A binder for this site on the HicB-like antitoxin (a domain-containing protein from a marine sediment metagenome) had to cover a largely nonpolar surface spread over a helix, a strand and adjoining loops, while accommodating acidic side chains and exposed backbone groups. Burying nonpolar surface generally helps binding, but burying a polar group without a partner has a cost.

Target sequence: MEIQTLSWAVYQDETTDGGTCFVCKDLDLDGCMGQGQTSEEAVADWVGARAEFLASMREDGISVSGYIDI

Starting nanobody: QVQLVESGGSLVQPGGSLRLSCAASGRTFDIIVVGWFRQAPGKEREFVAAIVWSSGSANYADSAKGRFTLSRDNTKNTVYLQMNSLKPDDTAVYYCAAYVWTDGDTPGVTTIYWGQGTQVTVSS

Numbering ran sequentially along each chain, rather than following an antibody scheme. All structures and outcomes here are model predictions, untested by experiment. Each step was built on, and compared with, the best design so far.

The first step, S54T/S55R/I112V, changed two CDR2 serines and a CDR3 isoleucine. S54 had grazed target D69, S55 had rested on target I68, and I112 had lain against target E40 and A44. Predicted affinity was lower, and the starting design stayed. No reliable pose emerged to explain the loss.

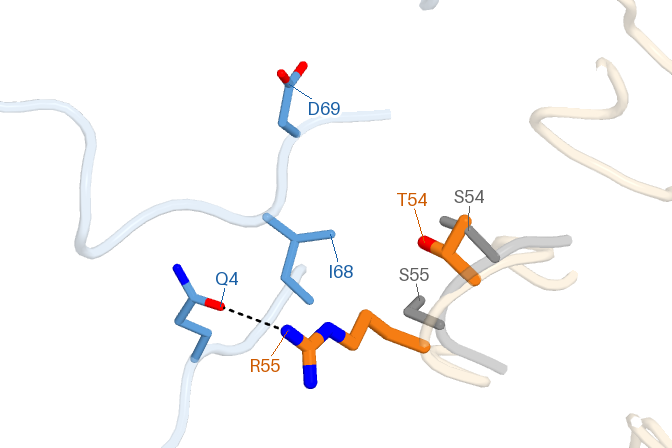
S55R and S54T near target Q4, I68 and D69, with old side chains gray, new ones orange and target residues blue. Throughout, dashed lines are the polar contacts of just the one model drawn; some don't hold up in repeat predictions, and the text doesn't count them.

N59F/I112L replaced the CDR2 asparagine lying against target W8, along with the same CDR3 isoleucine. The predicted effect was strongly negative, and the pair was dropped. Phenylalanine is a plausible neighbor for tryptophan, but the placement was too uncertain to judge either mutation.

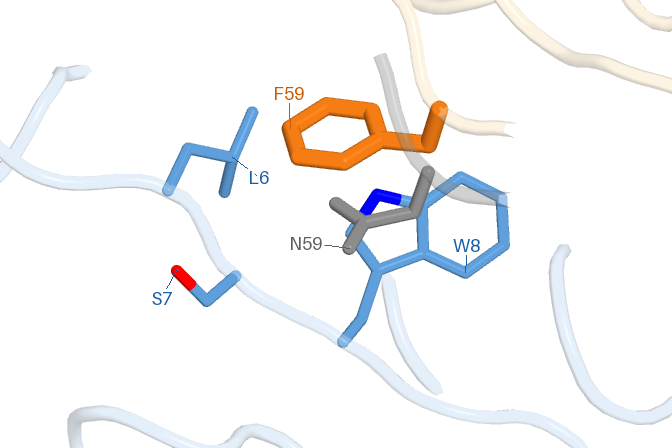
N59F beside target L6, S7 and W8.

N59Y/W101Y put another ring beside target W8 and shrank the CDR3 tryptophan that had covered target V47, G48 and A51. Predicted affinity rose, making this the best design so far. Y59 extended along target W8, A9 and V10 and hydrogen-bonded to the V10 backbone. Y101 kept only target V47, while binder T110 shifted from V47 to A44, bonding to its backbone. Tyrosine probably suited the strand by offering both a ring and a polar group, though W101Y may have contributed.

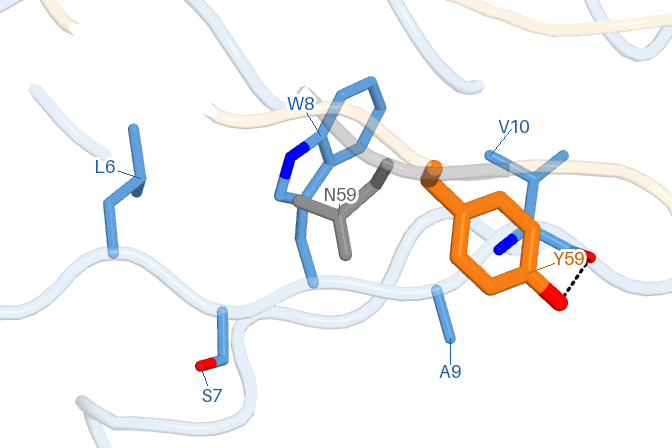
N59Y beside target W8, A9 and V10.

Y59W/Y99R altered that strand contact and CDR3 Y99, which had bonded to the target E40 backbone and leaned on E40, V43 and A44. Predicted affinity fell sharply, so both tyrosines stayed. No dependable pose was found; an arginine near the acidic helix was evidently not enough in this combination.

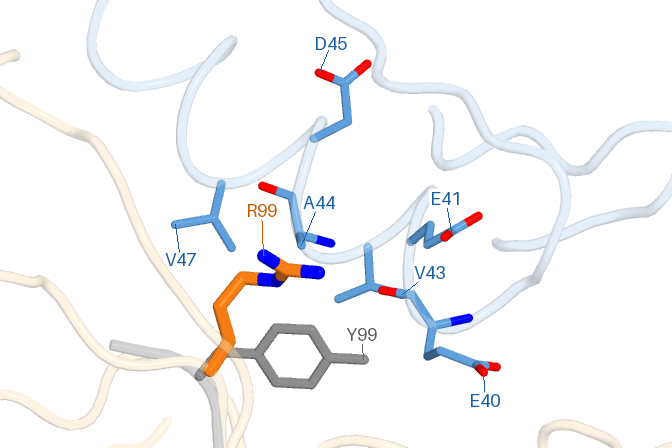
Y99R near target E40, V43 and A44, overlaid on the earlier pose.

Y99F/I112L removed the hydroxyl from that helix-facing tyrosine and reshaped I112, also beside target E40. The predicted effect was negative, and neither was kept. The nanobody bound differently in the model, with F99 against target L6, W46, V47 and I70, and L112 making a backbone-to-backbone bond with target Q4. Losing the hydrogen bond to E40 may have loosened the original orientation.

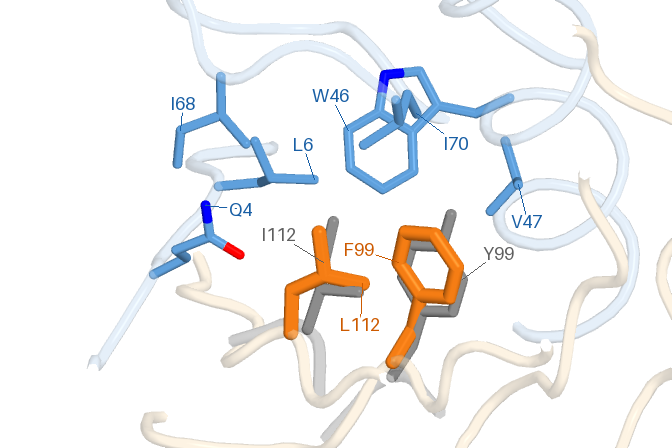
Y99F and I112L with target Q4, L6, W46, V47 and I70, the old binder overlaid on the new pose.

V52I/Y101H enlarged the CDR2 valine nestled among target L6, W8 and I70, and changed the tyrosine on target V47. Much lower predicted affinity ruled the pair out. Crowding at 52 or poorer nonpolar cover at 101 was conceivable, but no trustworthy pose was available to tell.

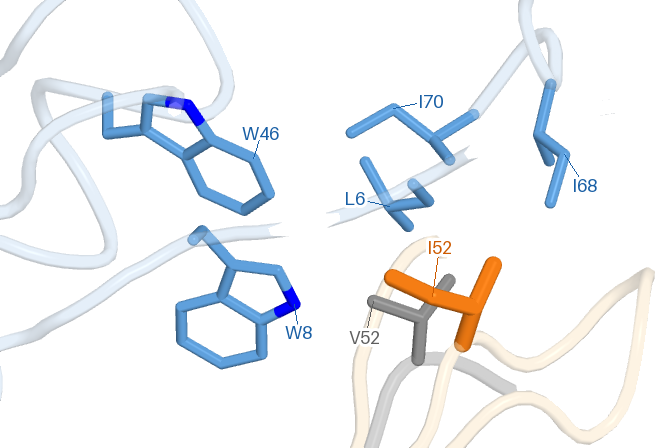
V52I among target L6, W8 and I70.

S57M/Y99H changed the tyrosine at target E40 and CDR2 S57, which had touched target L6 and hydrogen-bonded to its backbone and to target W8. The predicted effect was strongly negative, and the variant was discarded. Its pose was unresolved, although methionine could not have replaced a serine hydroxyl's bonds.

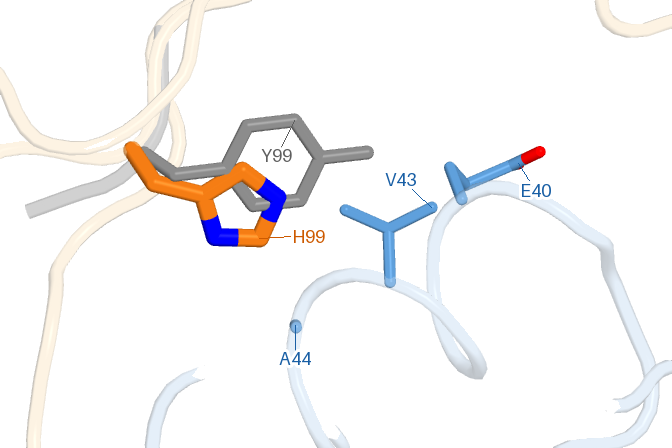
Y99H near target E40, V43 and A44, overlaid on the earlier pose.

V52A/S55T trimmed the valine among target L6, W8 and I70 and added a methyl group to the serine on target I68. Predicted affinity was lower, leaving the best design so far unchanged. In a different pose, A52 met target E40 and E41, and T55 bonded to E41. Alanine may have been too small to hold CDR2 on its nonpolar patch.

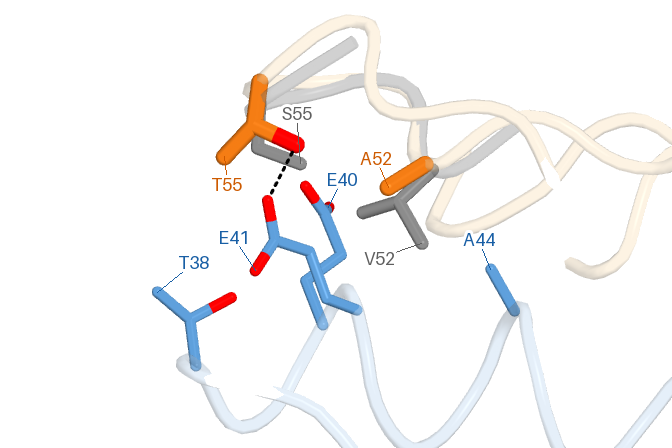
V52A and S55T near target E40 and E41, the old binder overlaid on the new pose.

V33I/I51L involved CDR1 V33, which had brushed target V43 and V47, and CDR2 I51, which had no persistent target contact. The predicted effect was positive, and both were carried forward. I33 added only a faint touch on target W46, and L51 still made no lasting contact. Elsewhere, binder Y101 gained packing and a backbone hydrogen bond at target I70, T110 returned from target A44 to V47, and I112 lost A44. The benefit may therefore have come indirectly, through a resettling of the loops.

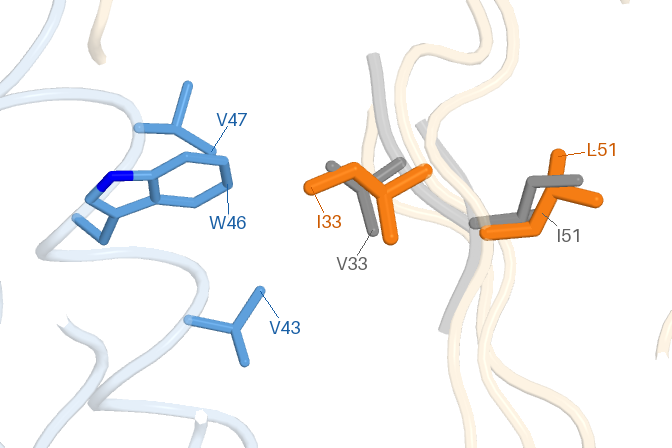
V33I and I51L, shown with target V43, W46 and V47.

I33Y/S54R/Y59E changed the isoleucine skimming the helix, the serine now bonded to the target D69 backbone, and the tyrosine along target W8 to V10. Predicted affinity dropped steeply, and none was retained. No convincing pose emerged, but glutamate seemed a poor substitute for a ring on a nonpolar strand.

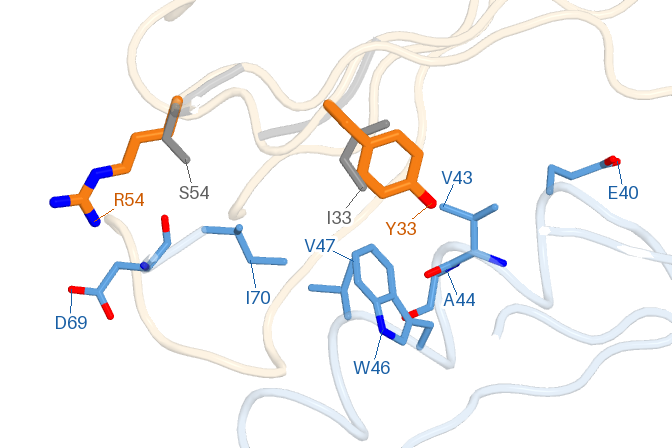
S54R and I33Y with target V43, W46, V47, D69 and I70, overlaid on the earlier pose.

Y59N/P107V/T110L restored asparagine at the strand and changed two CDR3 residues: P107, just reaching target A51, and T110, resting on target V47. This was set aside after a large negative predicted effect. The complex could not be placed reliably; giving up the tyrosine's strand contacts was one possible cause.

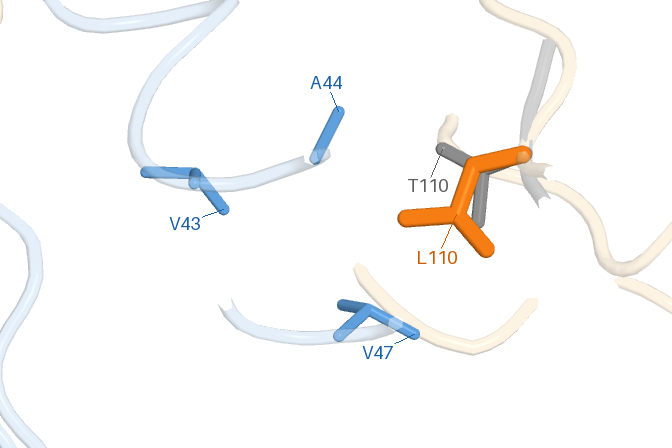
T110L near target V43, A44 and V47, overlaid on the earlier pose.

S57W/G108S replaced the serine bonded to target L6 and W8 and the CDR3 glycine whose backbone bonded to that of target G48. Predicted affinity was far lower, so neither went forward. W57 lay on target I68 instead, and S108 had no stable contact. Binder V52 lost target L6 and W8, and S54 lost its D69 bond, while T110 and I112 gained target A44. The bulky indole probably displaced CDR2.

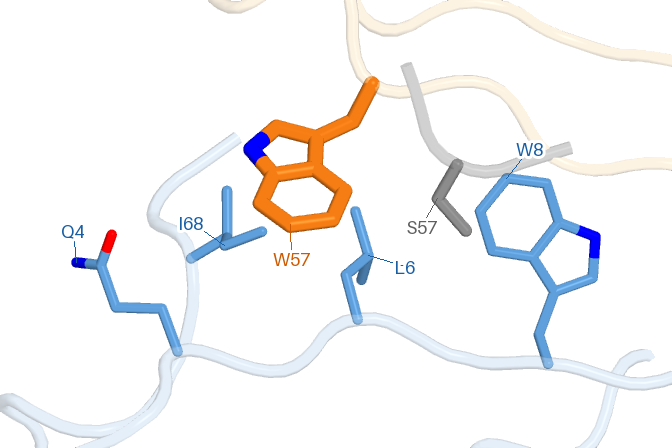
S57W near target L6, W8 and I68.

S54R/G108S paired the same glycine mutation with replacement of the serine bonded to target D69. The predicted effect was strongly negative, and the pair was rejected. R54 only grazed D69, S108 again lost target G48, and binder Y101 let go of target I70. The repeated loss suggested that glycine allowed a close approach to the helix that serine did not.

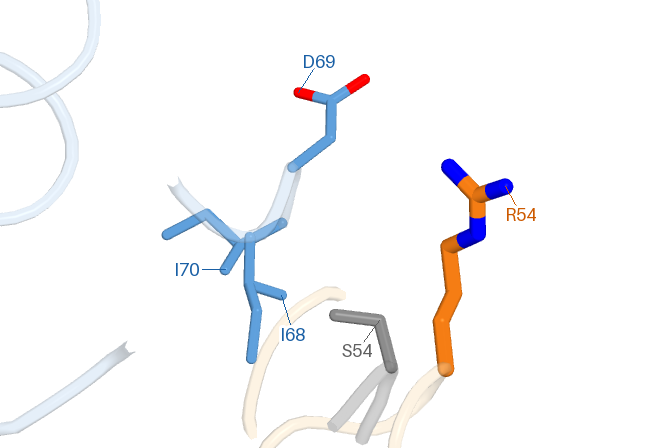
S54R beside target I68, D69 and I70.

I32A/S54R/Y99W shortened the CDR1 isoleucine on target V47, replaced the serine at target D69, and enlarged the ring on target E40, V43 and A44. Predicted affinity was higher, and this became the best design so far. A32 lightly touched target I70, R54 lay against I70, and W99 preserved the tyrosine's contacts, including the E40 backbone bond. Binder I33 settled on target W46, while F37 lost target S39 and T110 loosened from V47. The indole plausibly covered the helix more fully while still donating a hydrogen bond, but the credit could not be divided. S54R, present in earlier losses, was tolerated here.

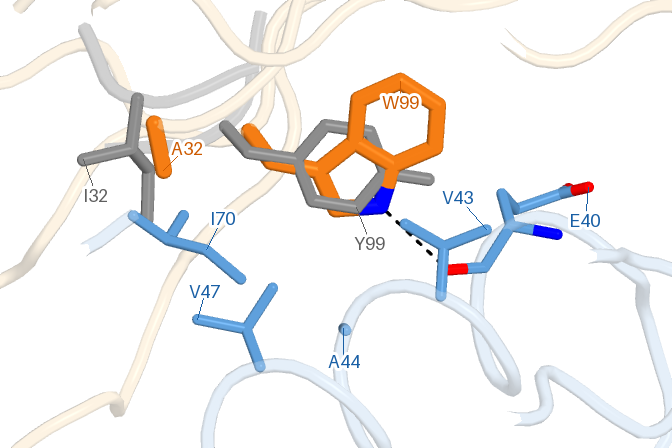
Y99W and I32A with target E40, V43, A44, V47 and I70.

V52F/Y59A placed a ring at the valine among target L6, W8 and I70 and removed the ring along target W8 to V10. Predicted affinity was much lower, and the mutations were dropped. With no credible pose, overfilling one site and uncovering the other remained only a likely explanation.

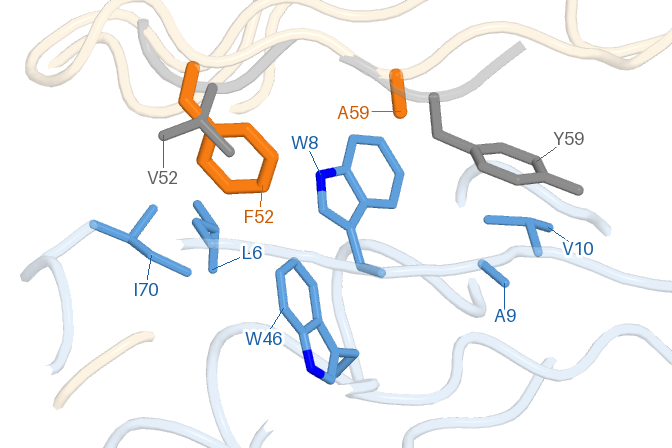
V52F and Y59A near target L6, W8, V10 and I70.

F29S/S57W/T110L changed CDR1 F29, which had no regular target contact, the serine bonded to target L6 and W8, and the threonine skimming target A44 and V47. A strongly negative predicted effect kept all three out. S29 stayed clear of the target, L110 packed against A44 and V47, and W57 again traded its hydrogen bonds for target I68. Binder I33, F47 and R54 lost target W46, V10 and I70, respectively. Added packing at 110 apparently could not offset the wider disruption.

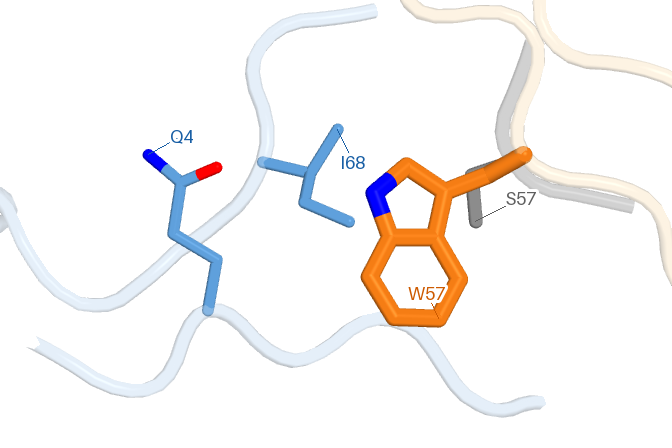
S57W near target Q4 and I68, the old binder overlaid on the new pose.

W99Y/G108N returned tyrosine to the site on target E40, V43 and A44 and replaced the glycine now lightly touching target A44, V47, G48 and A51. Predicted affinity fell a long way, and neither was kept. The pose was uncertain, but tyrosine had served at 99 before, which cast more suspicion on asparagine.

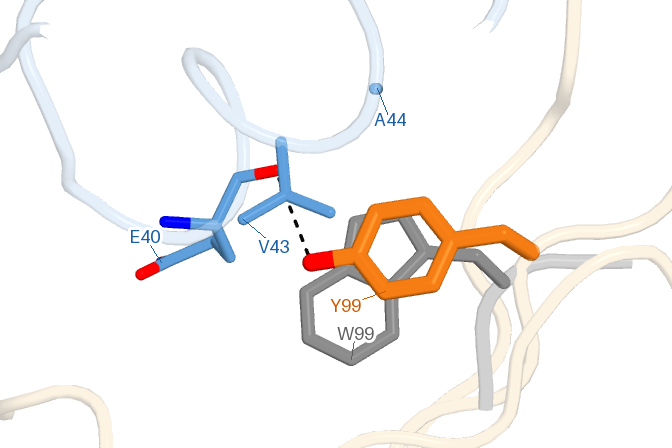
W99Y beside target E40, V43 and A44.

I33Y/P107W put large rings in place of the isoleucine on target W46 and the proline at the edge of target A51. The predicted effect was strongly negative, and the variant was discarded. The nanobody moved: Y33 met target M33 and G34, bonding to the M33 backbone, and W107 lay on target Q37. The rings may not have fitted the original interface.

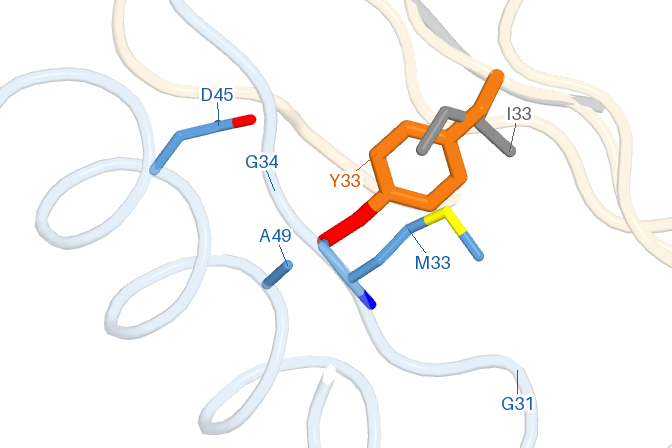
I33Y near target M33 and G34, the old binder overlaid on the new pose.

The best design overall carried I32A/V33I/I51L/S54R/N59Y/Y99W/W101Y. Its predicted affinity was far higher than the starting design's, with moderate confidence in the modelled interface.

Final sequence: QVQLVESGGSLVQPGGSLRLSCAASGRTFDIAIVGWFRQAPGKEREFVAALVWRSGSAYYADSAKGRFTLSRDNTKNTVYLQMNSLKPDDTAVYYCAAWVYTDGDTPGVTTIYWGQGTQVTVSS

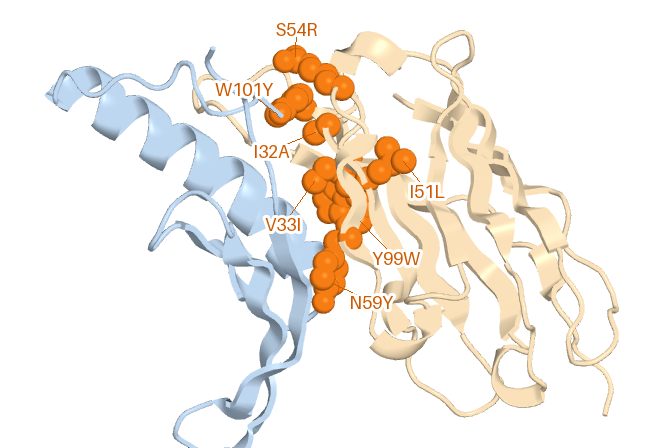
The final complex, with the target pale blue, the binder pale orange and side chains that differ from the start as orange spheres.

The predictions favored aromatic residues that could also hydrogen-bond to the target backbone: binder Y59 along target W8 to V10, W99 (or, earlier, tyrosine) on target E40, V43 and A44, and Y101 between target V47 and I70. They favored modest aliphatic side chains between these, with V52 among target L6, W8 and I70, and I33 on target W46. Small residues were preferred at close approaches, namely S57 at target L6 and W8, and G108 by the helix. Binder F37, I112 and W114 flanked target E40, which formed a salt bridge with framework R45, while framework F47 and CDR2 A50 covered the strand.

The predictions disfavored bulk at binder 33, 57 and 108, resizing V52, replacing Y59, and phenylalanine, histidine or arginine at 99. Because every step combined mutations, these preferences remained inferences from recurring patterns rather than isolated effects.